# Side-chain edits in a minibinder against an Echinostomatoidea DUF3421 protein

The target was a DUF3421 domain-containing protein from Echinostomatoidea.

Target sequence: MVCEPIFNEVALSWIPVDAKSTVPTNAVEAKPGLYIIRARHEYDIIPGKWSGTTPHAFVSYGCGEIKVTKFDVLCNTSVFQNRPPYKWVPASHGLVPHLAVRGGRCISEEPLFIARAQIENVWCTGKVHPSHGVAYFPLNGVERNSHQYEVLCLRGGRHHI

Starting minibinder sequence: MLKDLSKEDRKELNRKITKKIREQKFEVGDILEITVNGKTYKFKVIKVEKEGEQKVIYTLEEN

Here is the predicted structure of the unmutated complex.
Amino acid sequence: MVCEPIFNEVALSWIPVDAKSTVPTNAVEAKPGLYIIRARHEYDIIPGKWSGTTPHAFVSYGCGEIKVTKFDVLCNTSVFQNRPPYKWVPASHGLVPHLAVRGGRCISEEPLFIARAQIENVWCTGKVHPSHGVAYFPLNGVERNSHQYEVLCLRGGRHHI
Amino acid sequence: MLKDLSKEDRKELNRKITKKIREQKFEVGDILEITVNGKTYKFKVIKVEKEGEQKVIYTLEEN
């Protein structure tokens, strides 16, 4: 009698990127051409956005849109390639749904989560800041905010062969 | 180290990283060694986050 092992799925991975990078083929797209990154800035680790066509990305911090050139890109490393191991879940007012992917943290160690929202008809990715009751997004030189957003969450139920 | 790679070599590196992650399990402190065009690149698993039922998220850092 043979016991069949069940192994944990490595659903996602943060992979470092440099100025010469092309977007990994398995990079998670929040929307077509919109990639999810995180970077260190002012003692925070901050999720943000990348277009994939330039050697820099953006995070929002301190009312500004901050250009970053060293960052990690979120990639789909799941062995199950017929569907994504994640989904976008609507949320509001700083709330974070079950299974939300941690995208960073403040200097205080408060976790920051990955958000997407349409701001003035432009899709952006950014950070949910739970204690502030809002998500923040880098756009057009400033740190924008929204009380309505979607959060990147791991998909439940995909843990069997 | 990574900033010296061509776009072509970077694509191959990323492909091989993903392949290794799909083939075996890693723990914090483990090193992924990947050879591209005769050069070996090392990435360290610096964080393994277990989220929900049997799903894992890695953080890699250039070693």
């Amino acid at each position: 009698m043979v016991c069949e092992p069940i192994f944990n799925e490595v659903a996602l991975s943060w992979i470092p990127v440099d100025a010469k990078s092309t977007v990994p083929t398995n990079a998670v797209e929040a929307k077509p051409g919109l990639y999810i990154i995180r970077a260190r800035h002012e003692y925070d680790i901050i999720p943000g956005k990348w277009s994939g066509t330039t050697p820099h990305a953006f995070v929002s911090y301190g009312c500004g849109e901050i250009k970053v050139t060293k960052f990690d890109v979120l990639c789909n490393t799941s062995v199950f390639q017929n569907r994504p191991p994640y989904k976008w879940v609507p949320a509001s007012h700083g709330l974070v749904p079950h299974l939300a992917v941690r995208g960073g943290r403040c200097i205080s160690e408060e976790p920051l989560f990955i958000a997407r929202a349409q701001i003035e008809n432009v899709w952006c990715t950014g950070k949910v800041h739970p204690s502030h009751g809002v998500a923040y997004f880098p756009l057009n030189g400033v740190e924008r905010n929204s009380h309505q957003y979607e959060v990147l969450c791991l998909r439940g139920g995909r843990h069997h062969i | 180290m990574l900033k010296d790679l061509s776009k072509e070599d970077r694509k191959e590196l990323n492909r091989k990283i993903t392949k290794k992650i799909r083939e075996q399990k890693f723990e914090v402190g483990d090193i992924l060694e990947i050879t591209v065009n005769g050069k070996t690149y090392k990435f360290k698993v610096i964080k393994v986050e277990k989220e929900g039922e049997q799903k894992v998220i890695y953080t890699l850092e250039e070693n």

Nothing was measured in a laboratory, and every structure and outcome was a computed prediction.

## The binder's loops and the end of its third strand

The mutant Lys25→Arg behaved in the predictions as an improved binder. In the loop following the binder's helix, lysine had rested against target Phe7. Arginine lay instead against target Asn8 and Val10 and hydrogen-bonded to the Asn8 backbone. Its longer reach and flat, hydrogen-donating guanidinium group plausibly suited this stretch of target loop. The mutant became the current lead.

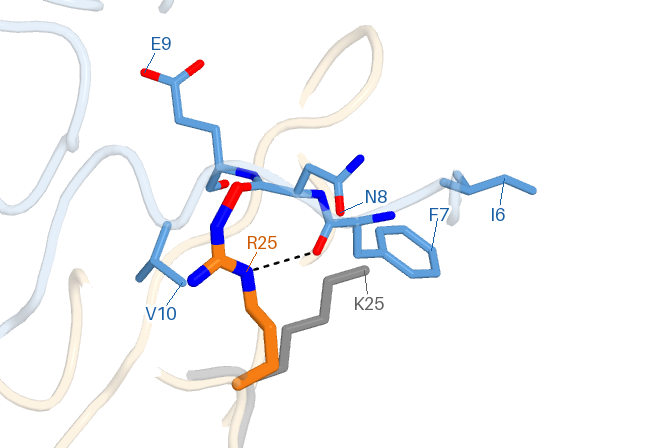
Lys25→Arg, with the old side chain in gray, the new one in orange, and target residues including Phe7, Asn8 and Val10 in blue. These views use one predicted model apiece and draw its polar contacts as dashes; the description keeps to bonds found in a majority of the models.

Carrying Gln54→Glu, the binder was predicted to be no different from the current lead. This loop residue gave up contact with target Ile6, added a salt bridge to its existing contact with target Arg158, and showed a main-chain hydrogen bond to target Glu9. Binder Arg25 also picked up target Phe7. The gains may have been offset by the lost contact and the cost of desolvating charges. The edit was set aside.

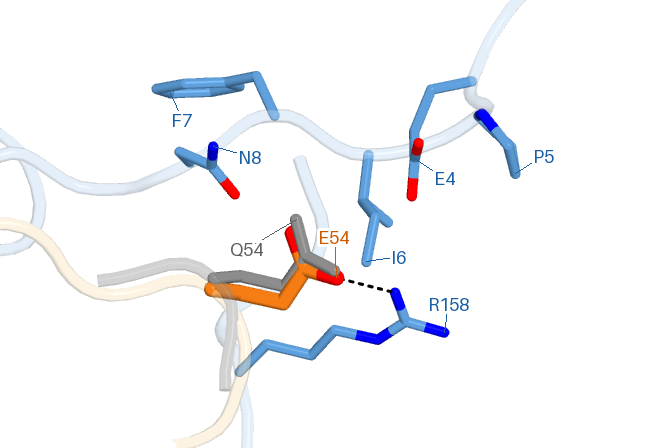
Gln54→Glu beside target Ile6, Phe7, Asn8 and Arg158.

With Glu62→Arg, the complex was expected to be as stable as before. Both side chains, at the end of the binder's third strand, only grazed target Pro16, which probably explained why reversing the charge mattered so little. Glu62 was retained.

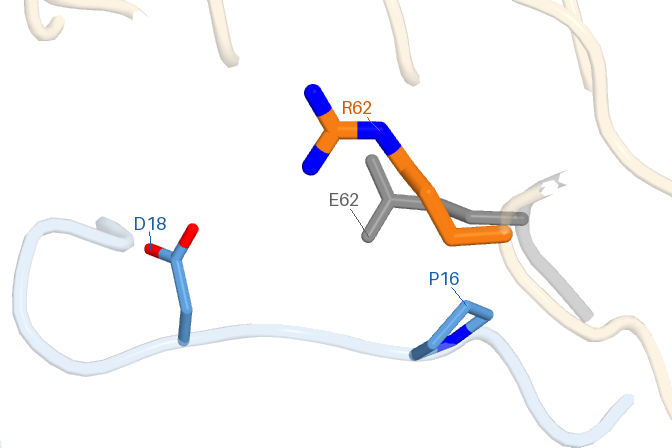
Glu62→Arg with target Pro16 and Asp18.

The mutant combining Glu53→Asp and Gln54→Glu was modelled as equivalent to the current lead. Either acid at binder position 53 merely brushed target Arg158. Glu54 lay against target Ile6 and Arg158, as glutamine had, and its backbone bonded to that of target Glu9. The loop's side-chain contacts were thus essentially unchanged, and neither edit was adopted.

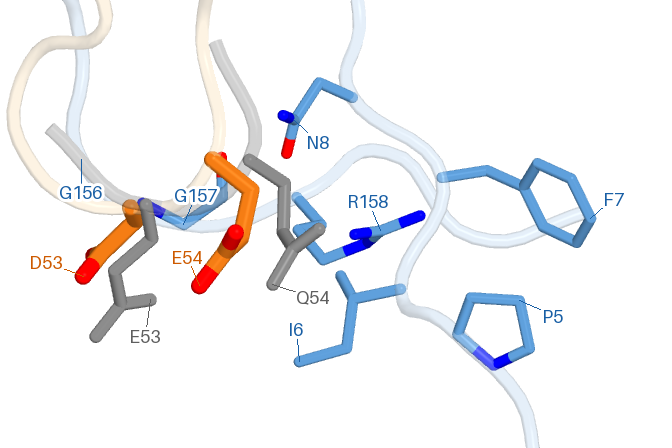
Glu53→Asp and Gln54→Glu near target Ile6, Gly157 and Arg158.

## The helix and the paired strand

Carrying Asn14→Gln and Val56→Trp, the binder was predicted to be far weaker than the current lead. In the helix, Gln14 still met target Pro24. In the third strand, Trp56 preserved the backbone pairing with target Glu9 and Ala11 and the contact with Val10. The losses lay elsewhere: binder Arg22 no longer rested on target Ser78 and Gln81, nor binder Gln54 on target Arg158. The bulky indole might have shifted the binder, but neither edit was tested alone. Both were discarded.

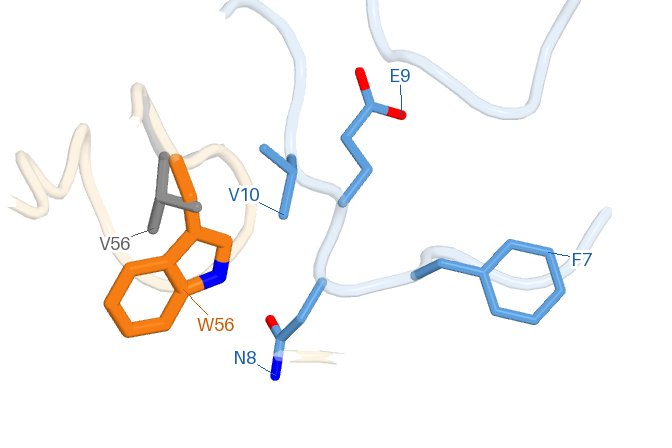
Val56→Trp alongside target Phe7, Asn8, Glu9 and Val10.

Once the binder acquired Arg10→Met and Lys55→Arg, the computed complex was much less stable. Arg10 in the helix had hydrogen-bonded to target Ser21. Lys55 in the third strand had formed a salt bridge with target Glu9, bonded to the Arg155 backbone, and fitted among Ala11, Pro85 and Leu154. Methionine lacks arginine's hydrogen-bond donors, and arginine has a broader tip than lysine, so either edit could have been responsible. The mutant could not be placed reliably on the target and was dropped.

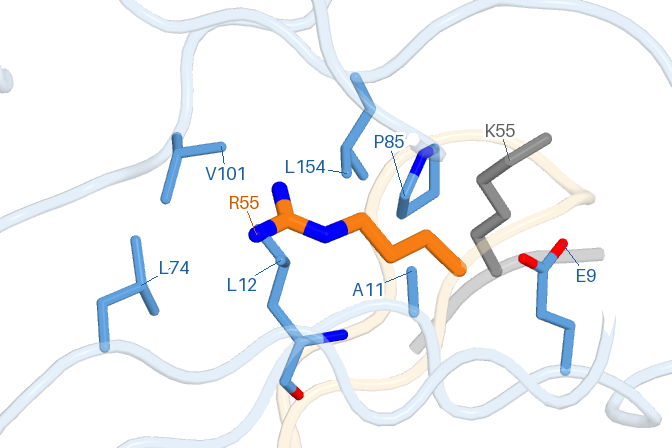
Lys55→Arg, laid onto the earlier design's pose, with target Glu9, Ala11, Pro85 and Leu154.

The mutant with Asn14→Glu and Ile57→Phe behaved as a severely compromised binder in the predictions. Asn14 had touched target Pro24, while Ile57, in the third strand, had nestled against target Leu12 and Val101. No dependable binding arrangement emerged, so the effect of a new charge on the helix could not be separated from that of a larger ring on the strand. The current lead stood.

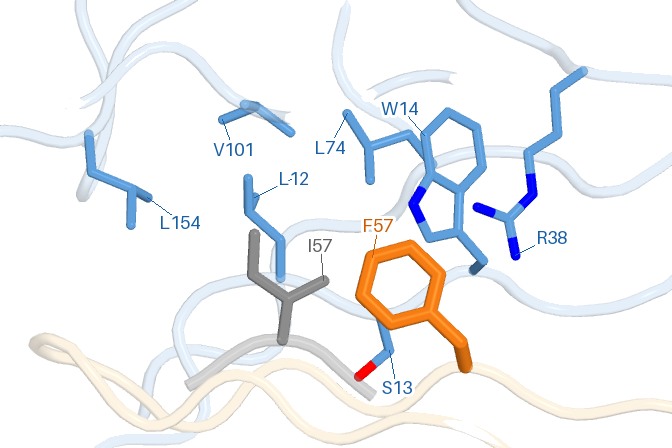
Ile57→Phe, superimposed on the earlier design's pose, with target Leu12, Trp14 and Val101.

Carrying Asn14→Gly alone, the binder was expected to be much weaker than the current lead. Glycine lost the contact with target Pro24 and only skimmed Thr25, while binder Thr18 lost its hydrogen bond to target Asn26. Removing the side chain probably left a gap between helix and target, and glycine's flexibility may also have loosened the helix. The edit was rejected.

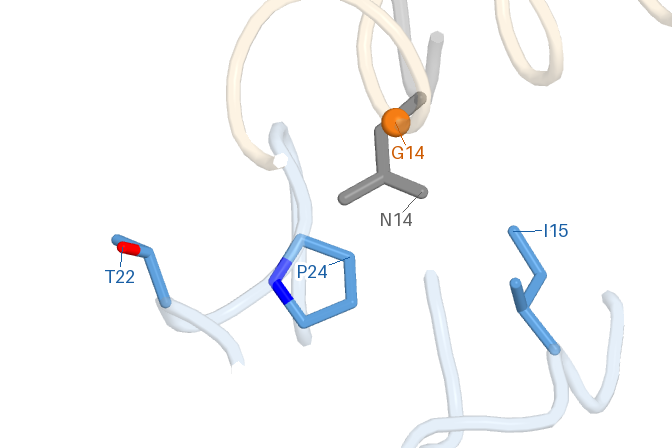
Asn14→Gly facing target Ile15, Thr22 and Pro24.

With Glu53→His and Tyr58→His, the complex was predicted to be far less stable. Binder Glu53 had hardly engaged target Arg158, whereas Tyr58 had covered target Val10 and Ser13 and paired its backbone with Leu12 and Trp14. A smaller, more polar ring might have supported that pairing poorly, but the mutant's position on the target was uncertain and the edits were not separated. Neither was kept.

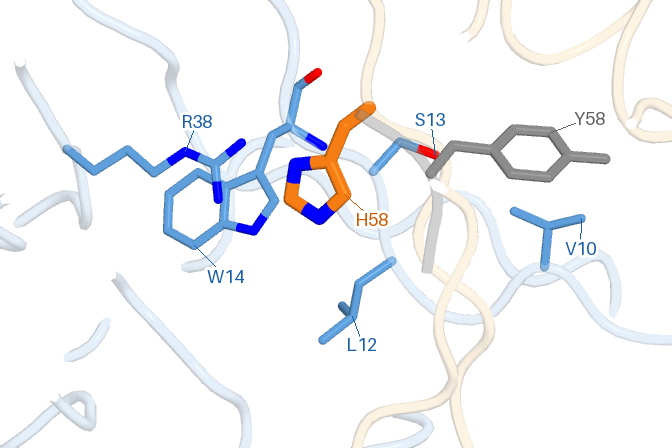
Tyr58→His, laid onto the earlier design's pose, with target Val10, Leu12, Ser13 and Trp14.

The mutant bearing Arg22→Leu and Arg25→Tyr was modelled as a badly compromised binder. Arg22, late in the helix, had hydrogen-bonded to the backbone of target Asn76 and Ser78 and stretched along Thr77, Ser78, Val79 and Gln81. Leucine retained only Val79. Tyr25 scarcely reached target Asn8, losing the backbone bond there and the contact with Val10. Together the edits removed long hydrogen-bond donors that seemed well suited to the target's main chain, and both arginines were retained.

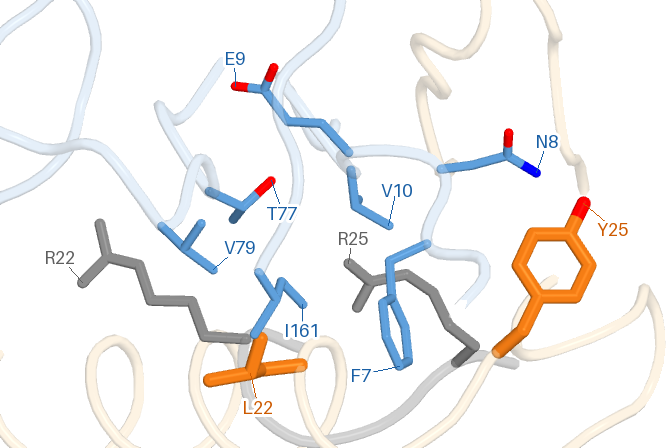
Arg22→Leu and Arg25→Tyr with target Asn8, Val10, Thr77 and Val79.

## The target surface around Val101 and Leu154

Carrying Ile57→Trp, the binder was predicted to be far weaker than the current lead. Isoleucine had occupied a nonpolar patch formed by target Leu12 and Val101, and with tryptophan no trustworthy placement was found. The likeliest inference was that a large aromatic ring could not fit there while the strands stayed paired, which also agreed with the earlier mutant containing Phe57. Ile57 stayed.

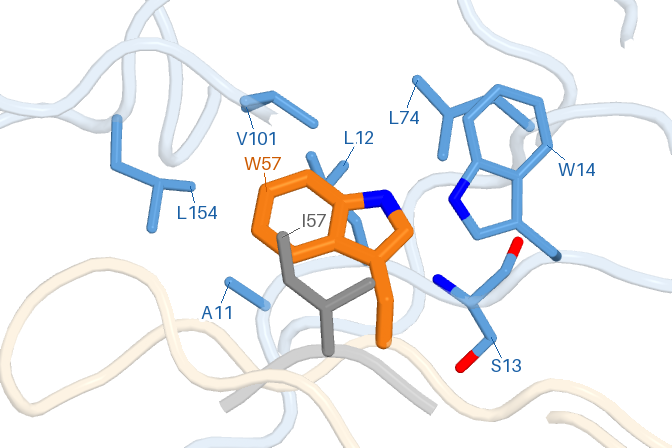
Ile57→Trp, superimposed on the earlier design's pose, among target Leu12, Leu74, Val101 and Leu154.

When the binder acquired Lys7→Glu and Glu51→Arg, the modelled complex became much less stable. In the helix, Lys7 had lightly touched target Thr22, and Glu7 found no lasting partner. In the second strand, Arg51 kept the contact with target Leu154 and bonded to the Ala100 backbone, but brought its positive charge close to target Arg102. Binder Tyr58 also lost contact with target Ser13. Repulsion may have outweighed the new bond, although a contribution from Glu7 could not be excluded. Both edits were discarded.

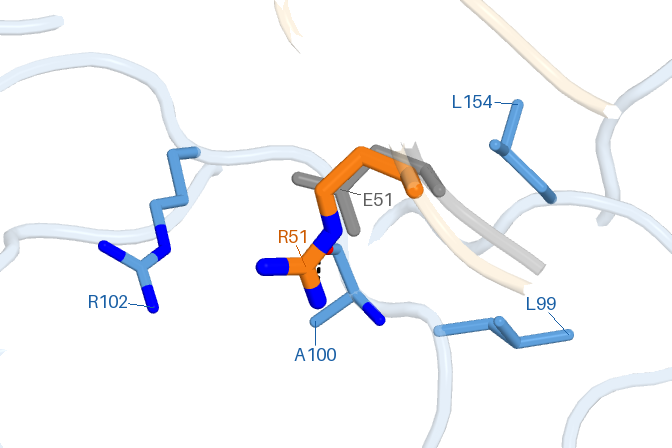
Glu51→Arg beside target Leu99, Ala100, Arg102 and Leu154.

## The helix face, the hairpin and the amino terminus

The mutant with Asn14→Tyr and Gln54→Glu behaved in the predictions as an improved binder. Where asparagine had met only target Pro24, tyrosine also reached Ile15 and Val17 and hydrogen-bonded to Ser21. Glu54 left target Ile6, lay against Gly157 and Arg158, and bonded to the backbones of Arg158 and Glu9. Binder Thr18 gained contact with target Thr77, while binder Thr59 lost contact with target Trp14.

Because Gln54→Glu alone had made no difference in the same background, the gain probably came from Tyr14, whose ring could cover nonpolar surface while leaving a hydroxyl free to bond. Whether it needed Glu54 was not tested. This mutant became the current lead, carrying both edits forward with Arg25.

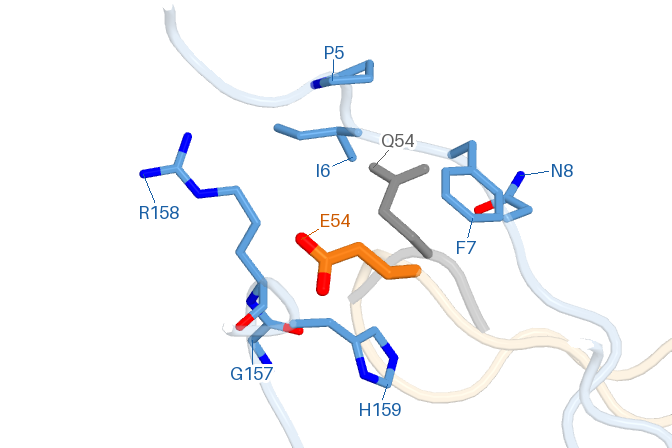
Gln54→Glu with target Ile6, Gly157, Arg158 and His159.

Carrying Glu53→Asp, the binder was expected to bind about as well as the current lead. The shorter acid exchanged a glancing contact with target Asn8 for a closer one with Gly157. This position in the binder's hairpin loop appeared to accept either length of acidic side chain, and the edit was not taken up.

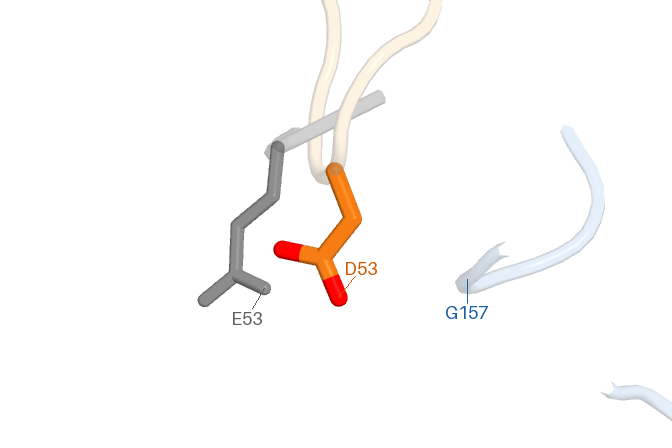
Glu53→Asp next to target Gly157.

With Glu54→Asp and Leu60→Ala, the complex was computed to be far less stable. Binder Glu54 had engaged target Glu9, Gly157 and Arg158, and Leu60 had continued the strand pairing through a backbone bond to target Trp14. Alanine could in principle make the same bond, and the mutant had no reliable placement, so the contacts did not settle the cause. A shorter reach at position 54 or poorer support for the binder's own fold at position 60 were both possible. Neither edit was kept.

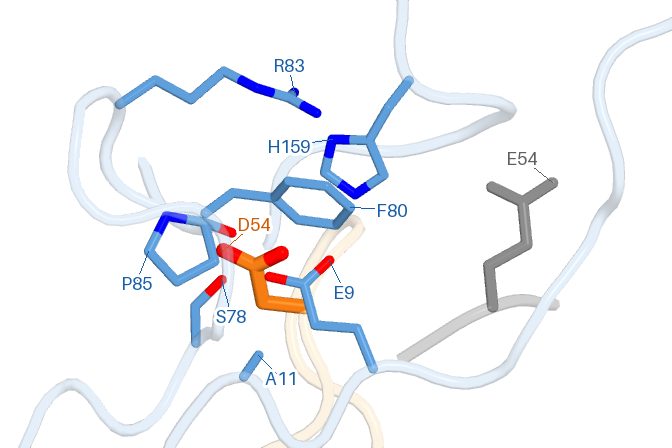
Glu54→Asp, laid onto the earlier design's pose, with target Glu9, Ala11, Arg83 and His159.

The mutant with Leu2→Ile and Glu53→Asp was predicted to be equivalent to the current lead. Near the binder's amino terminus, Leu2 had skimmed target Pro16 and Asp18, and Ile2 met Pro16 and Ser21 just as lightly. Position 53 remained at the fringe of target Asn8. Binder Glu54 gained a bond to the target Gly157 backbone, while binder Arg10 lost its salt bridge with target Asp18, changes that may have balanced. The edits were not adopted.

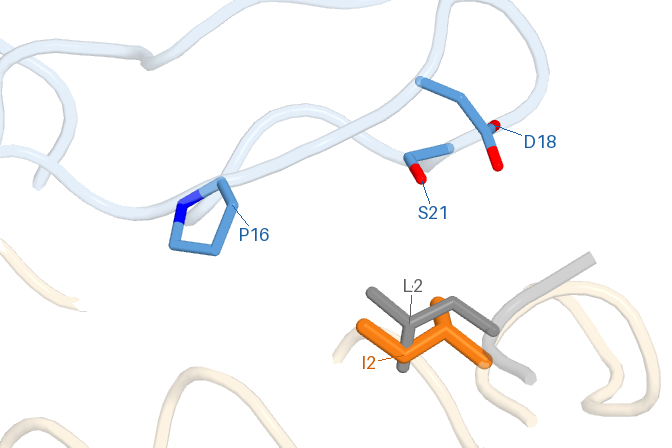
Leu2→Ile near target Pro16, Asp18 and Ser21.

## The interface as a whole

The best design overall carried Asn14→Tyr, Lys25→Arg and Gln54→Glu. It was predicted to bind better than the starting design, and its interface was modelled with confidence.

Final sequence: MLKDLSKEDRKELYRKITKKIREQRFEVGDILEITVNGKTYKFKVIKVEKEGEEKVIYTLEEN

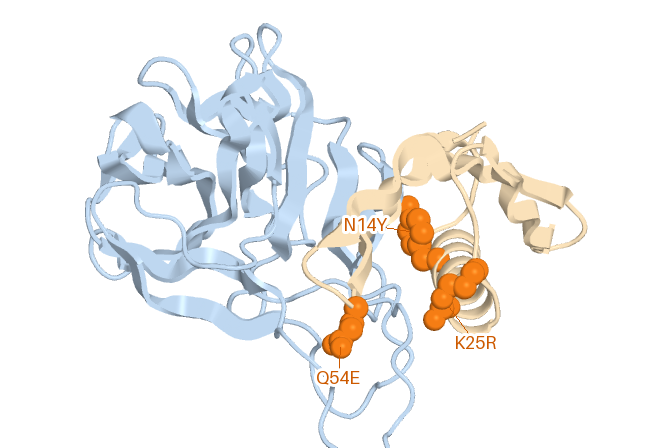
The whole final complex, with the target in pale blue, the binder in pale orange, and the side chains that differ from the start as orange spheres.

The predictions favored a binder whose residues 54 to 60 paired, backbone to backbone, with target Glu9 to Trp14. Along that stretch, the clearest preference was for a compact aliphatic residue, Ile57, against target Leu12 and Val101. Binder Lys55 supplied a positive charge for target Glu9, Val56 and Tyr58 covered target Val10, and Thr59 hydrogen-bonded to target Arg38. Lys55, Val56, Tyr58 and Leu60 seemed best preserved, although their replacements were tested only alongside other edits.

On the binder's helix and the following loop, the predictions favored a hydroxyl-bearing aromatic ring at position 14, spanning target Ile15, Val17, Ser21 and Pro24, and arginine at position 25, reaching the target Asn8 backbone. Binder Arg10 and Arg22 provided further long polar side chains, with support again limited to paired edits. Positions 2, 53 and 62 tolerated isoleucine, aspartate and arginine, respectively, and position 54 accepted glutamine or glutamate.

The predictions argued most directly against glycine at binder position 14 and tryptophan at 57. More tentatively, they disfavored added bulk at 56, positive charge at 51 beside target Arg102, and removal of the arginines that bonded to the target's backbone.